# Tuning a minibinder against AlgA

A lone cysteine sits in the target's binding site, on a set of strands that also carry histidine, tyrosine and several valines. The target is the alginate biosynthesis protein AlgA from Variovorax, possibly just one domain of it, and its partner is an 84-residue minibinder.

Target sequence: MKPGEALSLQYHHKRAEHWVVVQGTAIVQIGDVEHKTLPGEYRYIPLKEKHRLTNIGQDELVLIEVQCGSYLGEDDIVRLVDTYGRV

Starting binder: QKHLRAIRDMIKGAKEQFEAEKAANPNEPPEAIVPLRFIKGKEPLSDKSPEITAKRKVAKSPEEMEEYLMKNALEFLEIALANQ

Every structure and binding effect here is computed rather than measured. Each candidate makes its swaps in the running best, initially the starting binder.

## D9E

Binder Asp9, in the first helix, rests against target Tyr42. Does D9E improve predicted binding?

Result: No, it is roughly neutral, and Asp9 stays. Glutamate keeps the charge and the tyrosine contact, so its extra length seems to add little.

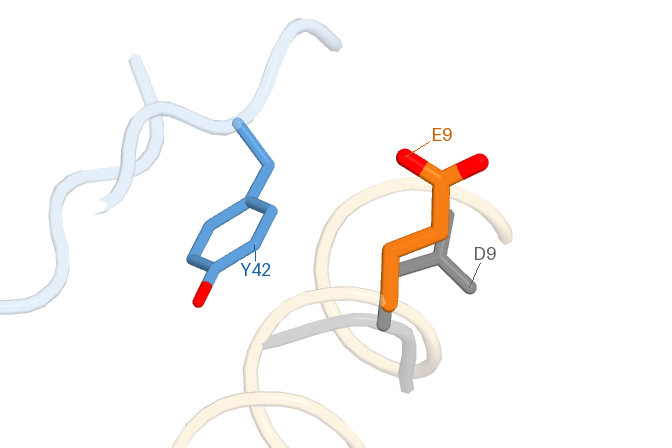
D9E beside target Tyr42, with the old side chain gray, the new one orange and target residues blue. Dashes in these pictures mark polar contacts in a single prediction; the description keeps to bonds found in a majority of the models.

## H3V

Binder His3, in the first helix, touches target Val22 and Gly40 and hydrogen-bonds to the Val22 backbone. If only predicted gains count, does H3V qualify?

Result: It doesn't; modelled binding is flat. Valine loses the hydrogen bond but touches both residues, suggesting that the bond is dispensable or offset by new contacts elsewhere.

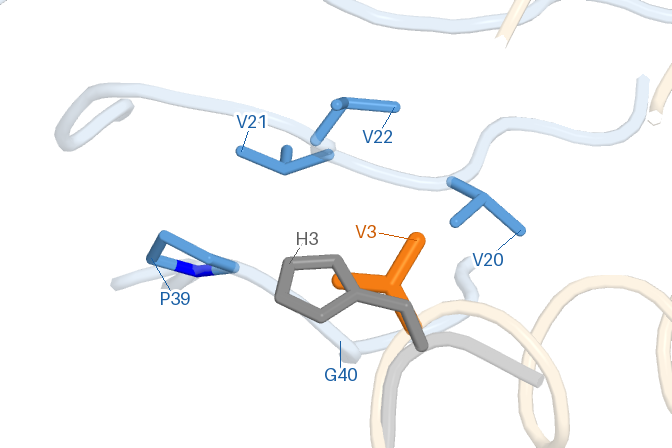
H3V near target Val22 and Gly40.

## M10V

From the first helix, binder Met10 reaches target His18, Val20, Tyr42, Ile64 and Val66. Is predicted binding stronger or weaker with M10V?

Result: Weaker, so Met10 stays. Valine retains the other partners but loses Ile64. A short, branched side chain probably fills this largely hydrophobic patch less well than flexible methionine.

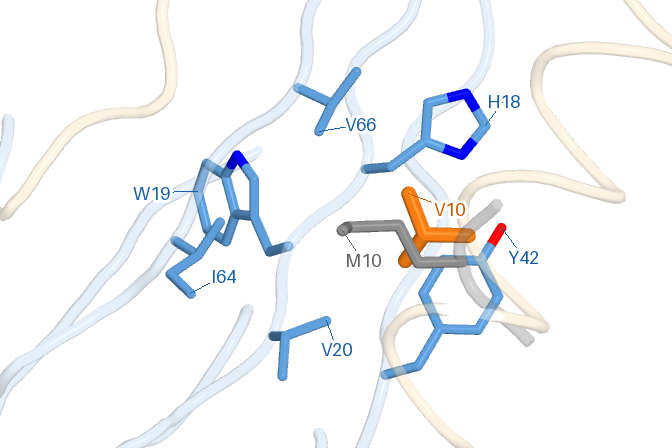
M10V among target His18, Val20, Tyr42, Ile64 and Val66.

## M10F and L36Y

Binder Met10 occupies that same patch, while Leu36, on the binder's strand, has no consistent partner. Do M10F and L36Y together improve predicted binding?

Result: No, they make it far worse and are dropped. The binder cannot be placed reliably, leaving no contacts to interpret. Crowding by either aromatic ring is plausible, but neither swap can be singled out.

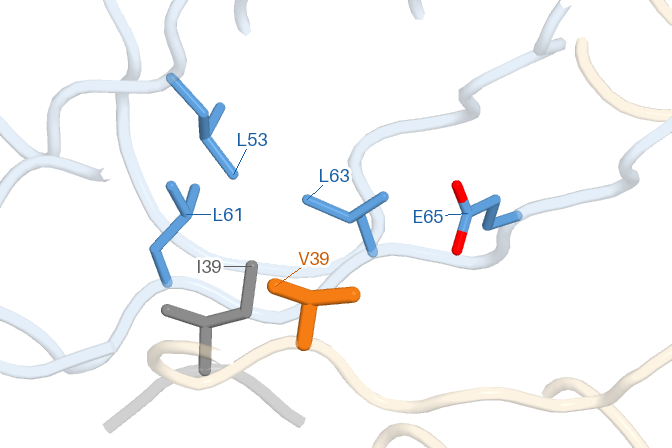
M10F with target His18, Val20, Tyr42, Ile64 and Val66.

## I39V

Ile39, on the binder's strand, leans on target Leu63. Does I39V earn a place by raising predicted binding?

Result: It doesn't; the prediction is about level. Valine still meets Leu63, so that contact apparently survives a smaller hydrophobic side chain.

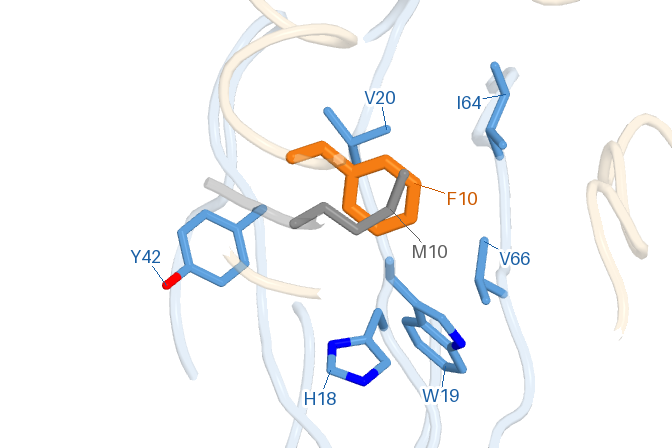
I39V near target Leu53, Leu61 and Leu63.

## R56S

Binder Arg56, in a loop, grazes target Glu74. Stronger or weaker: which describes predicted binding with R56S?

Result: Neither; it is about equal, and Arg56 stays. Serine has no lasting target contact, suggesting that the glancing encounter of opposite charges contributes little.

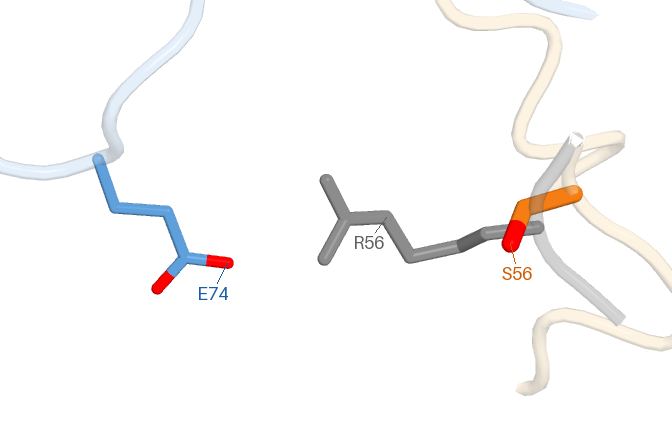
R56S near target Glu74.

## P30L

Pro30, at the start of the binder's strand, lies against target Gly69. Does P30L improve predicted binding?

Result: Yes, and it joins the running best. Leu30 contacts target Ser70, binder Glu28 gains a hydrogen bond to that serine, and binder Glu31 meets target Leu72, although some contacts with target Ile64 and Cys68 disappear. Removing proline's rigid ring may let this segment settle against the target loop.

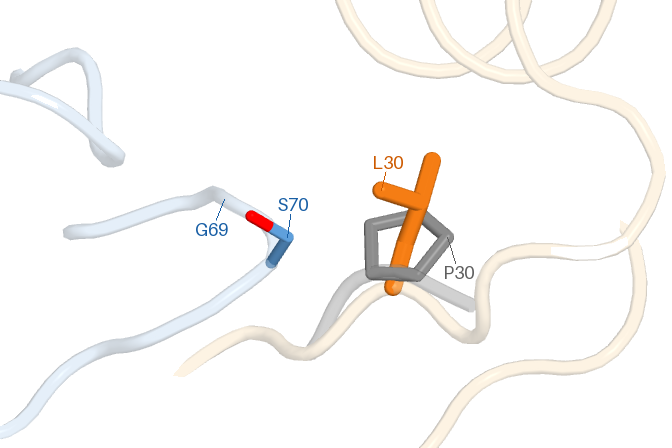
P30L beside target Gly69 and Ser70.

## E31D

Glu31, on the binder's strand, shares a backbone hydrogen bond with target Gly69 and touches target Leu72. Does E31D qualify as a predicted gain?

Result: It doesn't; computed binding is flat, and Glu31 stays. The shorter aspartate only brushes Gly69. The contacts do not explain why this costs so little.

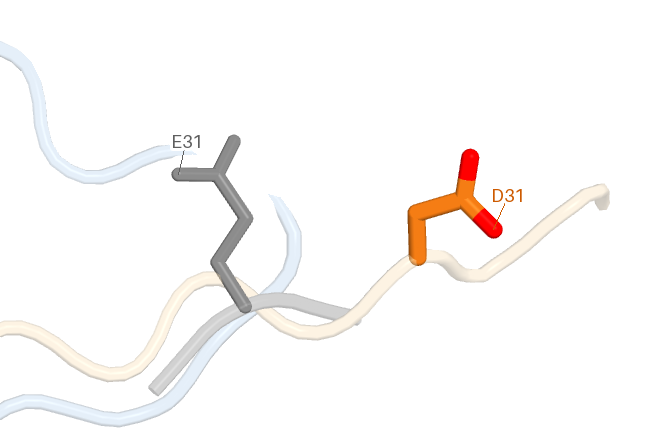
E31D, with the old binder laid onto the new pose.

## R37L

Arg37, on the binder's strand, forms a salt bridge with target Glu65. Is R37L expected to bind more strongly or more weakly?

Result: Neither; it is about equal, and Arg37 stays. Leucine loses the bridge and just skims target Glu65 and Val66. The charge pair may be worth little because water competes for both partners.

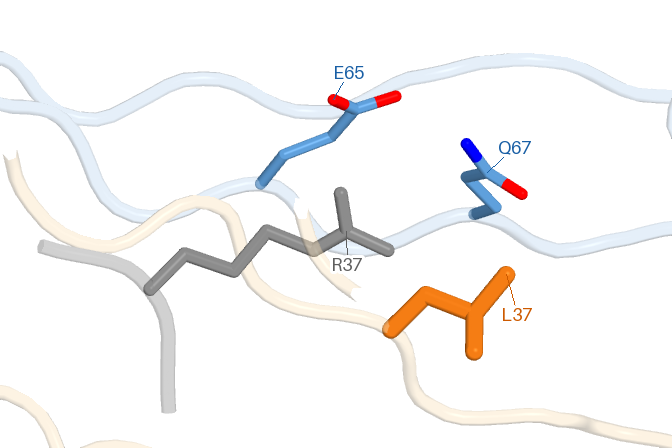
R37L near target Glu65 and Gln67, with the old binder laid onto the new pose.

## G13N and A14H

In the binder's first helix, Gly13 grazes target His18 and Tyr42, and Ala14 sits against that histidine. Do G13N and A14H improve predicted binding?

Result: No, they make it worse and are dropped. Asn13 hydrogen-bonds to target Tyr42 and His14 touches target Cys68. However, binder Gln17 loses its hydrogen bonds to target His18 and Cys68, as does binder Glu28 to target Ser70. Added bulk from either swap may disturb the fit.

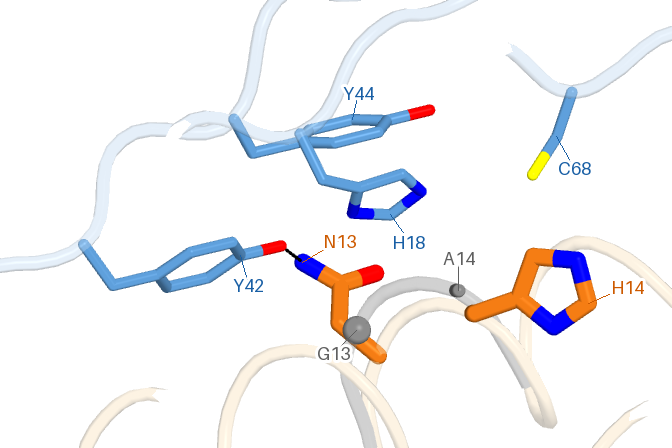
G13N and A14H near target His18, Tyr42 and Cys68.

## A14P

Binder Ala14 faces target His18 from within the first helix. With room only for predicted improvements, does A14P make the cut?

Result: It doesn't; modelled binding falls sharply, and no dependable bound arrangement emerges. Proline lacks the backbone hydrogen that a helix needs, so it probably distorts this one.

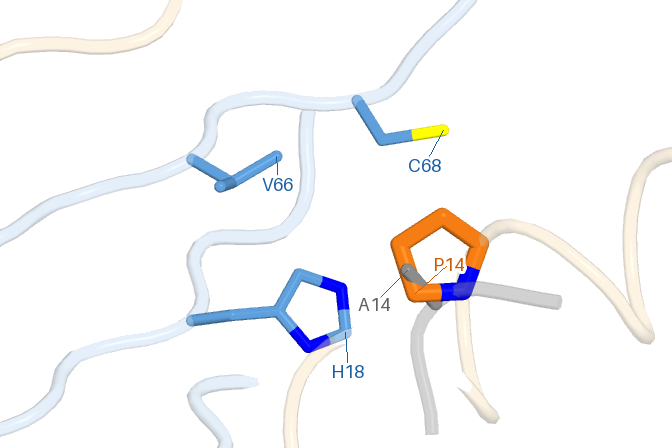
A14P with target His18, Val66 and Cys68.

## G41P

Binder Gly41, in the loop after the strand, lightly brushes target Met1 and Lys2. Is predicted binding stronger or weaker with G41P?

Result: Much stronger, and this candidate becomes the running best. Pro41 nestles against target Gln58 and Asp59. Binder Ile7, Arg37 and Phe38 gain contacts with target Val20, Leu63 and Glu60 respectively, while binder Lys40 stops packing against Glu60. Proline plausibly holds a flexible loop in a shape that suits the target.

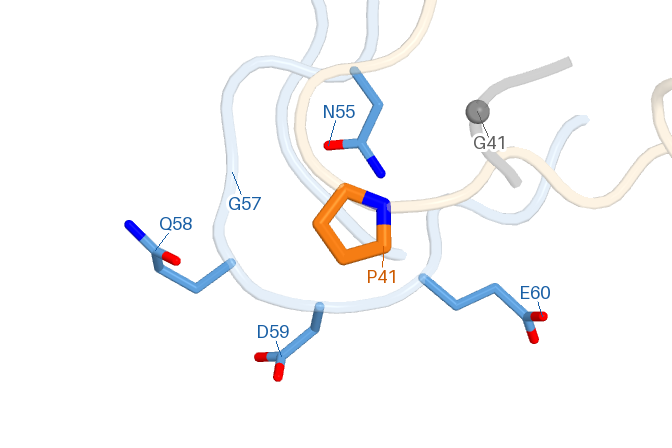
G41P near target Gln58, Asp59 and Glu60, with the old binder laid onto the new pose.

## L36I

Leu36, on the binder's strand, now skims target Val62, Leu63 and Ile64. Does L36I improve predicted binding?

Result: No, it makes it far worse, so Leu36 stays. Ile36 contacts target Ile64, but binder Ile39 loses its packing against target Asn55, and binder Lys42 loses its packing and hydrogen bond with target Ile56. Branching closer to the backbone may shift the strand and the following loop.

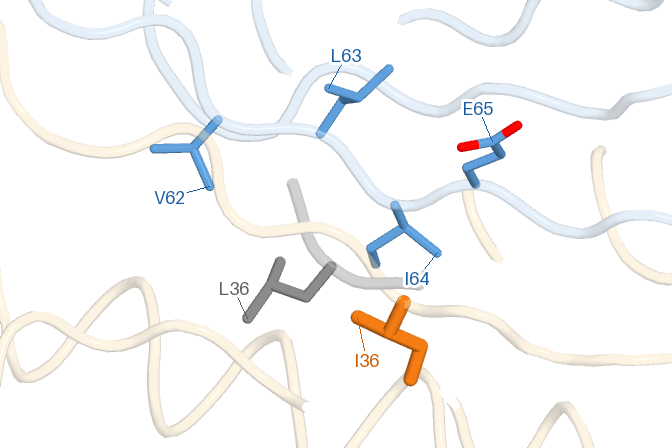
L36I beside target Val62, Leu63 and Ile64.

## D9F and E43N

Binder Asp9 touches target Tyr42, and binder Glu43, in a loop, shares a backbone hydrogen bond with target Asn55. Do D9F and E43N qualify as a predicted gain?

Result: They don't; computed binding is flat, and neither is kept. Phe9 only grazes Tyr42, while binder Pro44 gains a contact with target Glu5. Asn43 preserves the backbone bond, which presumably depends little on the side chain.

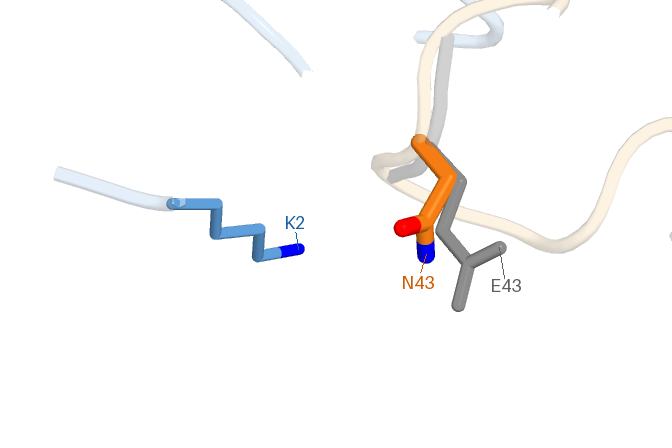
E43N near target Lys2.

## D9E on the Leu30 and Pro41 background

Binder Asp9 still rests on target Tyr42. Is predicted binding stronger or weaker with D9E in this setting?

Result: Neither; it is about equal, and Asp9 stays. Glutamate again keeps the tyrosine contact, suggesting a tolerant position.

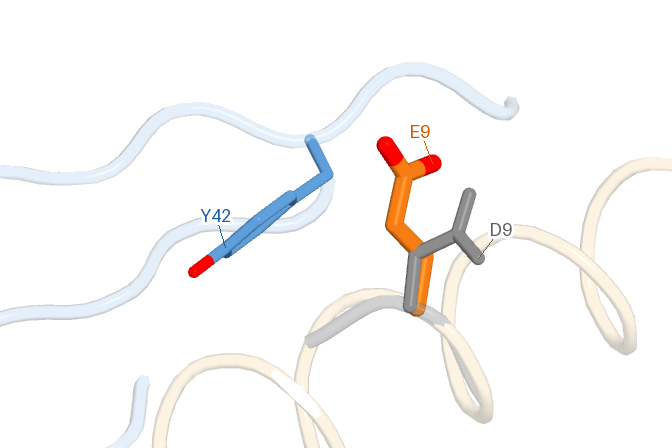
D9E beside target Tyr42.

## V34F and P41M

Val34, on the binder's strand, touches target Val66, and the binder's loop residue Pro41 meets target Gln58 and Asp59. Do V34F and P41M improve predicted binding?

Result: No, they make it far worse and are dropped. The binder's placement becomes uncertain. Phenylalanine may crowd the strand, or methionine may loosen the loop, but their effects cannot be separated.

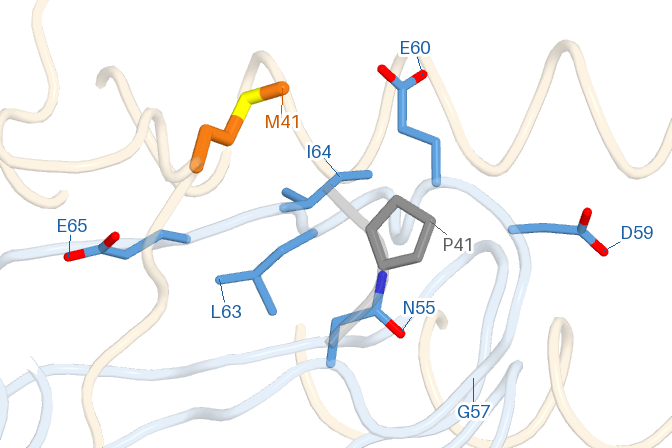
P41M laid onto the earlier design's pose, with target Asn55, Gly57, Asp59 and Glu60.

## I33R and P35I

On the binder's strand, Ile33 touches target Gln67 and Leu72, and Pro35 touches target Glu65. Their backbones hydrogen-bond to Gln67 and Glu65 respectively. Do I33R and P35I earn a place?

Result: They do; predicted binding goes up, and both are kept. The backbone bonds persist. Arg33 adds hydrogen bonds to Gln67 and the Leu72 backbone, despite approaching the like-charged target Arg15, and Ile35 lies against Gln67. Binder Leu36 also packs against target Val62, and binder Gln84 hydrogen-bonds to target Gln23. These additions may outweigh the repulsion, though neither swap can take sole credit.

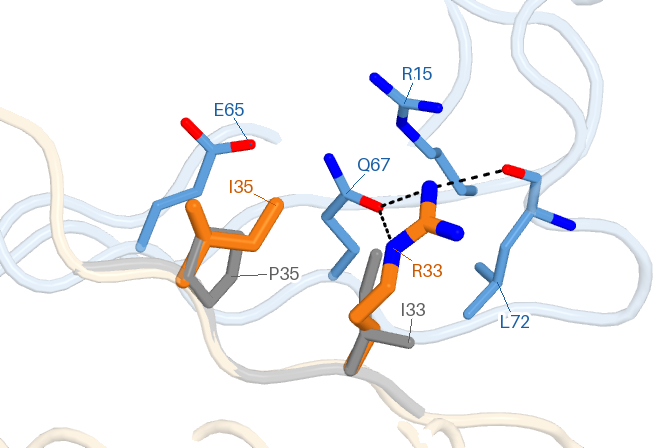
I33R and P35I near target Arg15, Glu65, Gln67 and Leu72.

## The overall best design

The best design carries P30L, I33R, P35I and G41P. It is predicted to bind far better than the starting binder, with a confidently modelled interface.

Final binder: QKHLRAIRDMIKGAKEQFEAEKAANPNEPLEARVILRFIKPKEPLSDKSPEITAKRKVAKSPEEMEEYLMKNALEFLEIALANQ

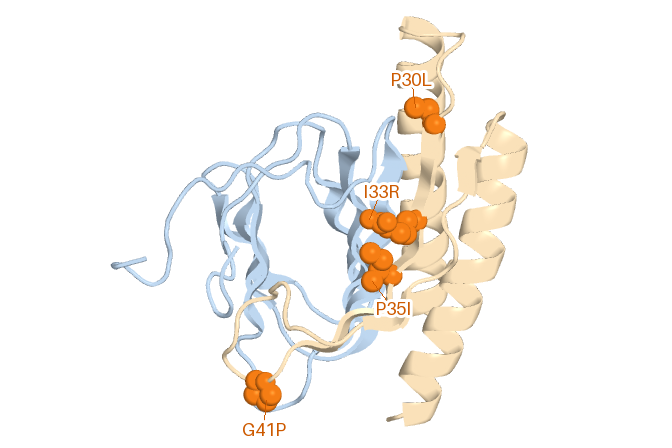
The final complex, with the target pale blue, the binder pale orange and side chains that differ from the start as orange spheres.

## What does this target want from a binder?

The predictions favor a binder strand whose backbone pairs with target Leu61, Leu63, Glu65, Gln67 and Gly69, followed by a loop that pairs with target Leu53 and Asn55. Along this part of the binder, they favor leucine at 30, leucine over isoleucine at 36, and rigid proline at 41. Long, hydrogen-bonding Arg33 and hydrophobic Ile35 are favored as a pair.

On the binder's first helix, the predictions favor long, flexible Met10 over the hydrophobic patch around target Val20 and Val66. Small residues at binder positions 13 and 14 probably leave Gln17 free to bond with target His18 and Cys68. The swaps tried at binder positions 3, 9, 31, 37, 39, 43 and 56 make little computed difference.

The predictions argue against valine at binder position 10, proline at 14 and isoleucine at 36. Aromatic rings at 10, 34 and 36 also warrant caution, although each appears only alongside another swap.